Q: What is the target?

A: It is a DNA glycosylase from Rozella allomycis, a G/T mismatch domain-containing protein.

Q: And the site? These are the sequences.

Target: MENFMAFISKYEYKSVVTKDRHTSSTKKYLELLPLPEYIKDDLNLLFIGINPGIQSSLKQHYYANPINHFWKCIYESGLVPEKVDCTKEEHLLHKYSIGMINYIERPSRSVSEISQQEFNSGRQRIERLLNRYKPKVICFNGKKPYLSFFNSQKADYGQQDKGVFDAFHKSSSEKISKK

Starting minibinder: MTPEERARQRAIFRQIKLALGYDPEELGPNDASLSPEEREEFRRRAREYDAARQAGEPVVFVMED

Co-folded model of the target and the binder:
Amino acid sequence: MENFMAFISKYEYKSVVTKDRHTSSTKKYLELLPLPEYIKDDLNLLFIGINPGIQSSLKQHYYANPINHFWKCIYESGLVPEKVDCTKEEHLLHKYSIGMINYIERPSRSVSEISQQEFNSGRQRIERLLNRYKPKVICFNGKKPYLSFFNSQKADYGQQDKGVFDAFHKSSSEKISKK
Amino acid sequence: MTPEERARQRAIFRQIKLALGYDPEELGPNDASLSPEEREEFRRRAREYDAARQAGEPVVFVMED
């Protein structure tokens, strides 16, 4: 069995150019593919992660690393009545109107590999998706995607202030009453 | 994840359920121990979330990664 370092080297060596990374023209091609977007109209809940890790990209499932507690939290909280694992993204989407996307589409070994320009482009994409699909509840997985999206310097875990979108709308266009 | 972080995560998911309009009496498999006072607080918050939803405001959470 190959050790982990040899496994990673093999994939970096066999990098594949995607459309979104085509303009880079660098030798740093990644064979790893982005994850599908699980999003639709009339969403109850949308989870927004940072970007796919290696395990998730290879398996093509959200939060697929065995150490990740995401799927266990979904079941243990009773958010859905049956036990679910990372293969159930379509099931959550269509039966429970629970979606999943990532802020950054490009897979990486760590978040530190993601450039500020990628976060800026990701913010614009997430803004368009939220305006288009208008989920009732939004849950950022981790502080980083939240801080990046709202251009905030700090956040606590849990529910965020009611006015977060008011500041966001004001900074992007004229102030508009949303009543 | 530490026990404290896991407990905080569970509490966040309870609040998400309330924001989605779940019955505050329906608990997850590992959340059966809420006190009557905690349950009454959940009912109060559920009404607040209903009002926010009628106003068209999305509810935003940040969870542990």

A: The site includes the target's helix around Cys73, its strand around Cys139 and its loop around Gln159. The binder meets it mainly through its first helix and a C-terminal strand. Nothing here is measured: every structure and outcome is a prediction.

Q: The first round mutates binder Tyr22 to Lys, Pro58 to Val and Glu64 to Pro. What happens?

A: The modelled interface improves, and this becomes the parent sequence. Lys22 gives up tyrosine's contact and hydrogen bond with target Leu79. Val58, just before the strand, adds target Ile138 to its contact with Phe165, while Pro64 stays against target Tyr157. The extra hydrophobic contact may help, but no mutation can be credited individually.

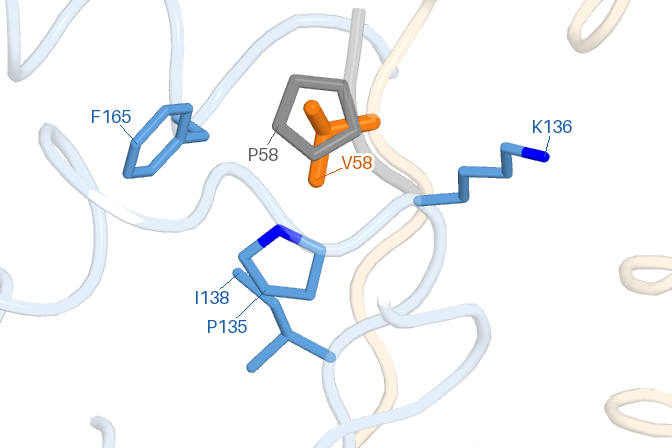
Pro58 to Val near target Ile138 and Phe165, with the old side chain gray, the new one orange and target residues blue. Dashes in these pictures mark polar contacts in a single prediction; the description keeps to bonds found in a majority of the models.

Q: What about Val60 to Ile, in the strand?

A: The modelled interface is essentially unchanged, so the parent stays. Isoleucine keeps valine's contacts with target Phe140, Tyr146 and Gln160, trading Val164 for Phe150 and Phe165. This aromatic patch seems to accept either branched side chain.

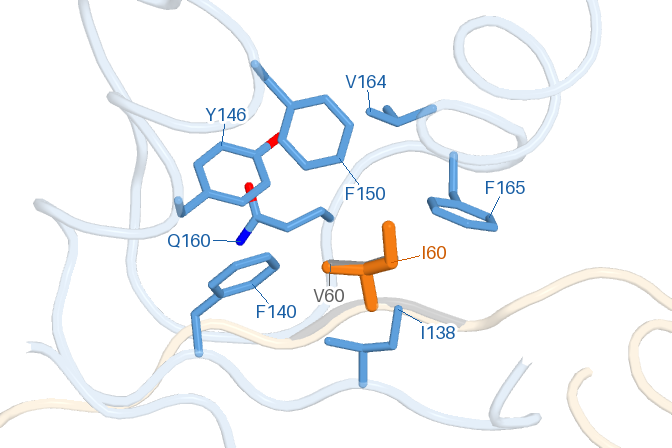
Val60 to Ile beside target Phe140, Tyr146 and Phe150.

Q: And Glu5 to Ile, Phe61 to Val and Asp65 to Thr?

A: That combination is computed to be unfavorable and is dropped. Helix position 5 has no stable contact either way. Val61 keeps the strand's backbone hydrogen bonds but loses target Val137 and Gln159, and Thr65, at the tail, loses target Gly142. Removing the large ring is a plausible cause, though not isolated.

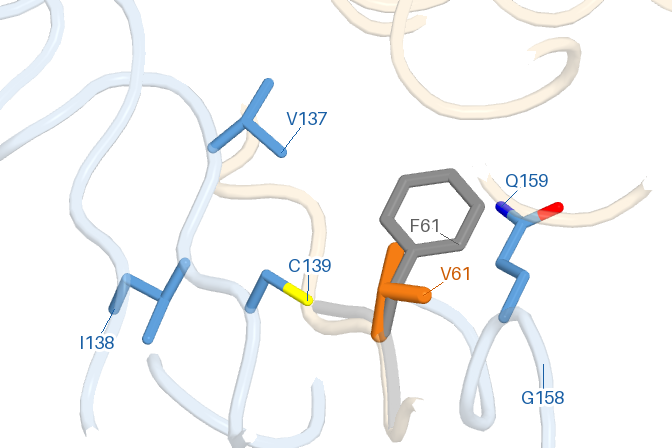
Phe61 to Val near target Val137, Cys139 and Gln159.

Q: How does Pro29 to Trp fare?

A: The modelled interface deteriorates, so proline stays. From the loop after the first helix, Pro29 rests against target Tyr75 and Glu76, whereas tryptophan finds no lasting partner. Proline's compact, rigid ring probably shapes the loop to fit.

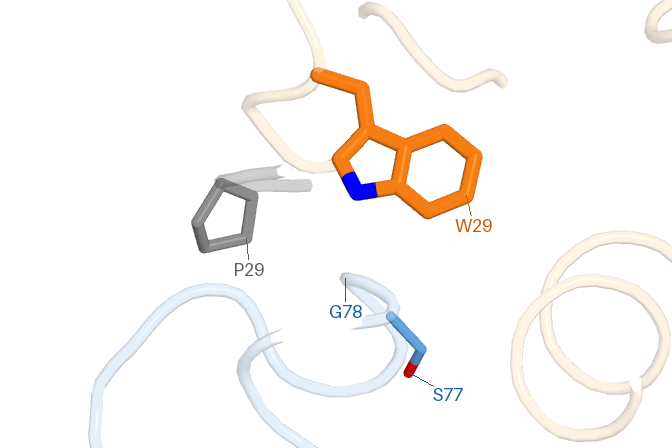
Pro29 to Trp near target Ser77 and Gly78, with the old binder laid onto the new pose.

Q: What does Met63 to Ile do?

A: It is computed to be neutral and is not kept. At the strand's end, isoleucine loses methionine's reach to target Phe47 and Phe70, but retains Cys139, Asn141 and the backbone hydrogen bonds to Phe140 and Gly142. That longer reach appears dispensable.

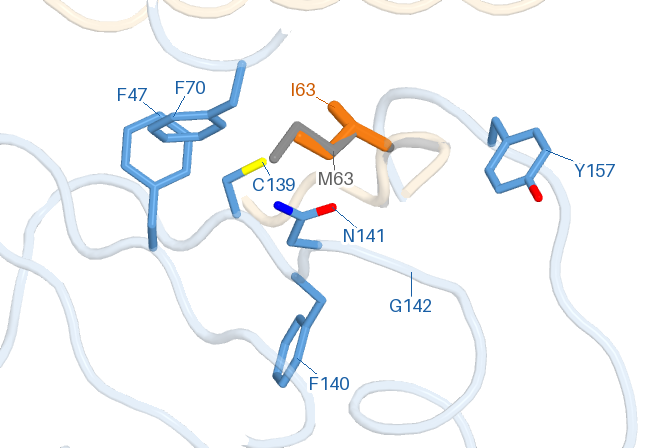
Met63 to Ile near target Phe47, Phe70 and Cys139.

Q: And Leu20 to Ser, late in the first helix?

A: The mutation is computed to be favorable, giving a new parent sequence. Leucine lies against target Asn44, Leu45 and Val137, which serine only grazes. Meanwhile, binder Ala19 gains target Val137, binder Lys17 settles against target Ser77, and binder Asn30 forms a backbone hydrogen bond with target Glu76. A smaller side chain may let the helix and following loop seat better.

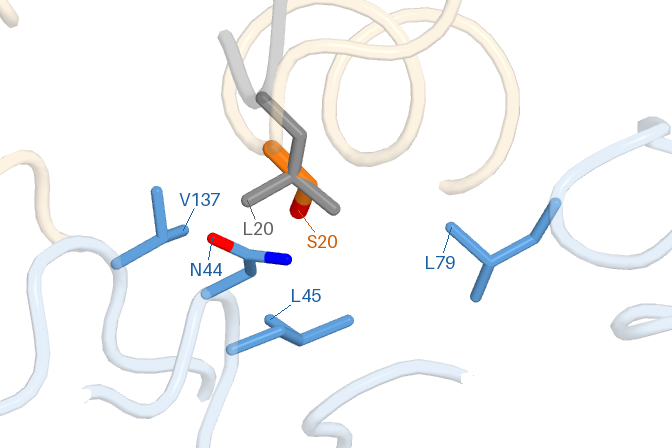
Leu20 to Ser near target Asn44, Leu45 and Val137.

Q: What comes of Gln9 to Lys, Pro29 to Trp and Asp65 to Pro?

A: The modelled interface deteriorates sharply, and the parent stands. Helix position 9 still touches target Cys73, and position 65 target Gly142. Trp29 again loses proline's contacts, and binder Lys17 loses its hydrogen bond to target Ser77. Tryptophan is the likeliest culprit, given its earlier result.

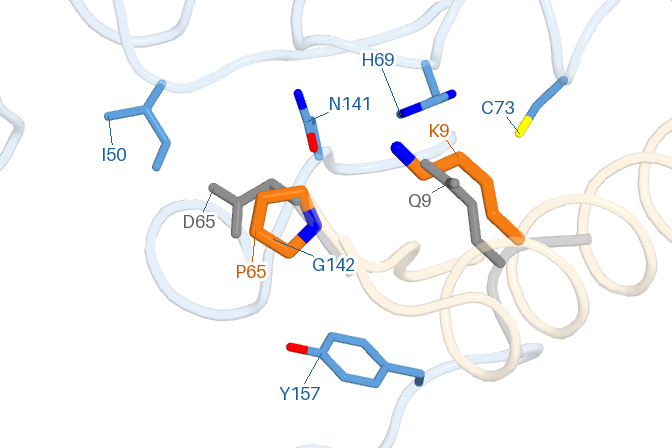
Asp65 to Pro and Gln9 to Lys, with target Cys73, Asn141 and Gly142.

Q: What about Pro29 to Trp alone on this parent?

A: It is computed to be strongly unfavorable and is discarded. The loop leaves target Tyr75 and Glu76, binder Lys17 shifts its hydrogen bond from target Ser77 to Gly78, and binder Ala19 loses target Val137. This mutation alone thus disturbs the neighboring helix too.

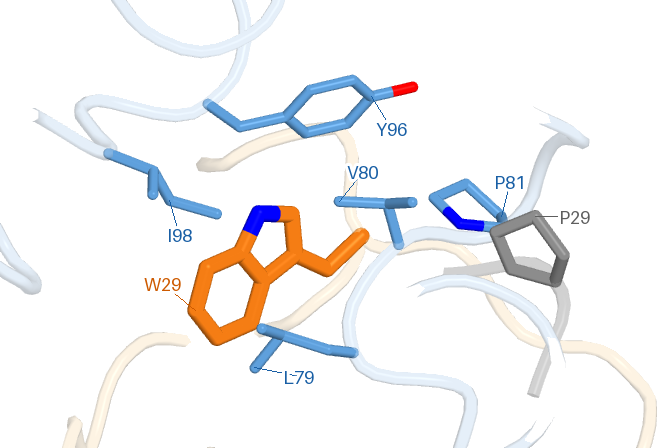
Pro29 to Trp near target Leu79, Pro81 and Tyr96, with the old binder laid onto the new pose.

Q: Suppose Arg10 goes to Lys, Phe13 to Leu and Glu57 to Lys?

A: A large deterioration of the modelled interface follows, so none is kept. In the helix, Lys10 gains a salt bridge to target Glu76, but Leu13 loses target Phe70 from the hydrophobic cluster that phenylalanine fills. Reversing the charge at loop position 57 removes a salt bridge to target Lys162. Either loss could matter.

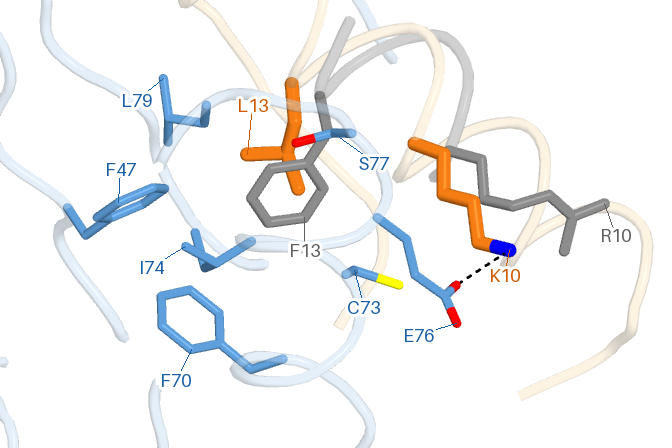
Phe13 to Leu and Arg10 to Lys, with target Phe47, Phe70 and Glu76.

Q: And Pro29 to Trp with Val59 to Ile and Asp65 to Pro?

A: The set is computed to be highly unfavorable and is left behind. Ile59 preserves valine's backbone hydrogen bonds to target Lys136 and Ile138, and Pro65 still meets target Gly142. Trp29 again loses its hold, which could suffice to explain the result.

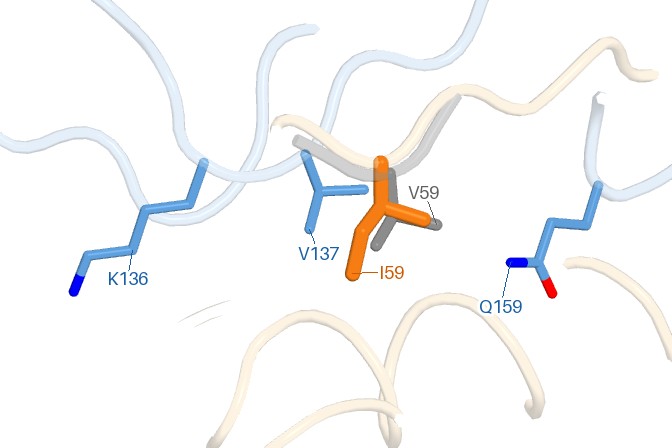
Val59 to Ile beside target Lys136, Val137 and Gln159.

Q: How about Val60 to Ala?

A: Here the modelled interface deteriorates, and valine stays. Alanine keeps the backbone hydrogen bond to target Gln160 but loses Phe140, Tyr146 and Val164, picking up only Phe165. A methyl group is probably too small to cover this patch.

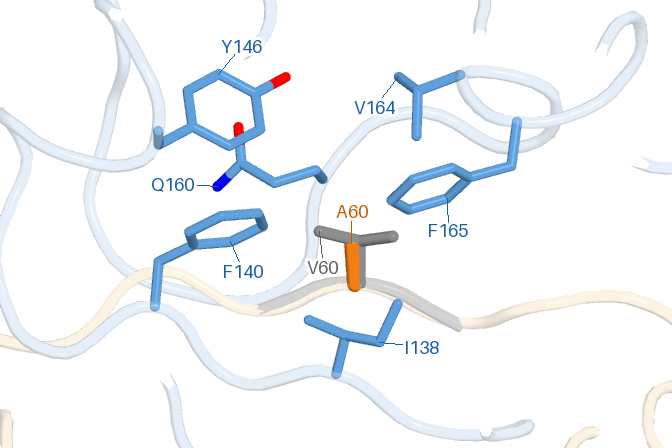
Val60 to Ala near target Phe140, Tyr146 and Val164.

Q: And Val60 to Ile on the present parent?

A: The modelled interface holds level, as does the parent sequence. Isoleucine again keeps target Phe140 and Tyr146 and reaches Phe150. Valine apparently supplies enough bulk already.

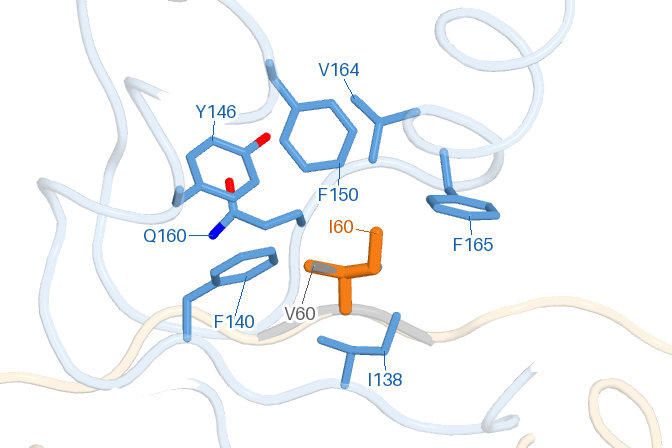
Val60 to Ile among target Phe140, Tyr146, Phe150 and Phe165.

Q: What follows from Glu5 to Asn, Glu57 to Ile and Phe61 to Asn?

A: Together they are computed to be very unfavorable and are dropped. Asn5 only brushes target Tyr157, and Ile57 cannot form the salt bridge to target Lys162. Asn61 adds a hydrogen bond to the backbone of target Gln159 but loses Val137. A polar group may suit this largely nonpolar spot poorly, though the effects cannot be separated.

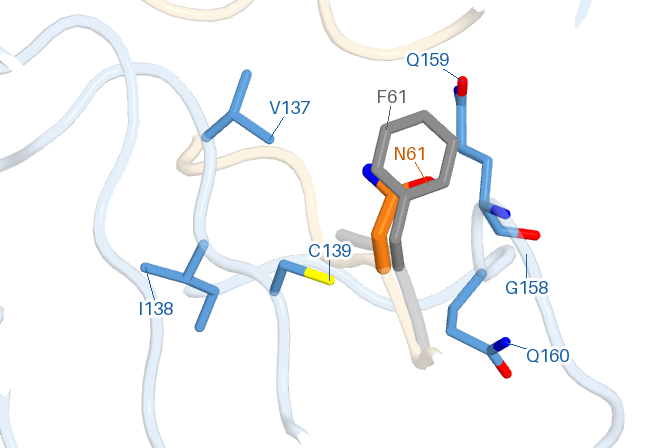
Phe61 to Asn near target Val137, Cys139 and Gln159.

Q: What of Glu5 to Lys, Arg6 to Glu and Ala19 to Leu, all in the first helix?

A: The modelled interface deteriorates greatly, leaving the parent in place. Lys5 finds no stable partner. Glu6 keeps arginine's hydrogen bond to target His69 and gains a salt bridge to Lys72, but sits near the like-charged Glu76. Leu19 loses alanine's contact with target Val137. Repulsion or crowding could contribute.

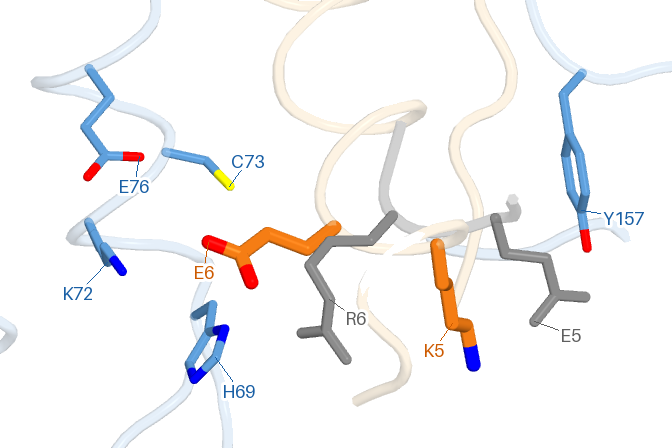
Arg6 to Glu and Glu5 to Lys, with target His69, Lys72 and Glu76.

Q: And Arg8 to Tyr, in the same helix?

A: Tyrosine is computed to be markedly unfavorable, so arginine stays. Both lie against target Tyr157. Elsewhere, binder Lys17 loosens from target Ser77 and binder Arg53 leaves target Lys136, but the contacts do not clearly explain so large an effect.

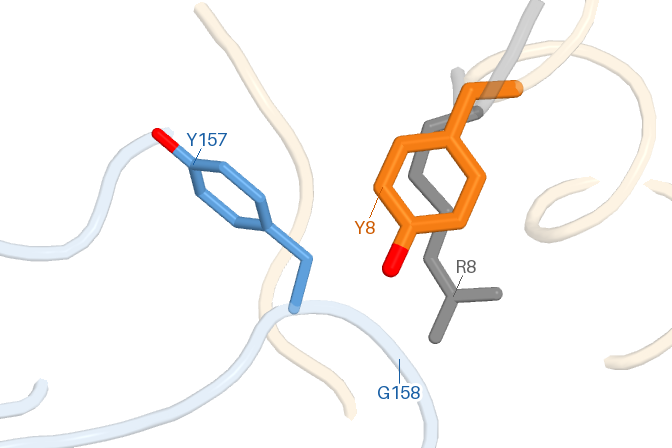
Arg8 to Tyr beside target Tyr157 and Gly158.

Q: Which design is best overall?

A: It is the one carrying Leu20 to Ser, Tyr22 to Lys, Pro58 to Val and Glu64 to Pro. Its modelled interface is confidently predicted and improves greatly on the start.

Final sequence: MTPEERARQRAIFRQIKLASGKDPEELGPNDASLSPEEREEFRRRAREYDAARQAGEVVVFVMPD

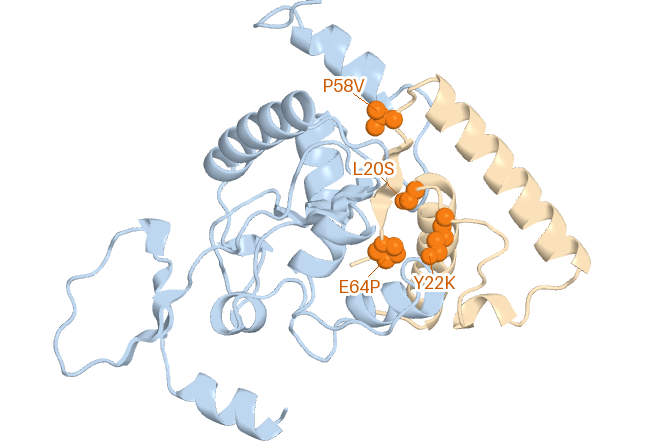
The final complex, with the target pale blue, the binder pale orange and side chains that differ from the start as orange spheres.

Q: What does this target want from a binder?

A: The predictions favor a strand at binder positions 59 to 63, hydrogen-bonded along the target's backbone, with Val or Ile at 60 and Met or Ile at 63. Beside it, they favor a helix with Arg8, a small residue such as serine at 20, and Lys17 reaching target Ser77, followed by a loop with Pro29. Phe13 and Phe61 on hydrophobic surfaces, Glu57 opposite target Lys162 and a small Ala19 also look worth keeping, although they change only alongside other mutations.

The predictions disfavor Trp29, Tyr8 and Ala60, and they warn against assuming that an added salt bridge or a larger side chain makes a better interface.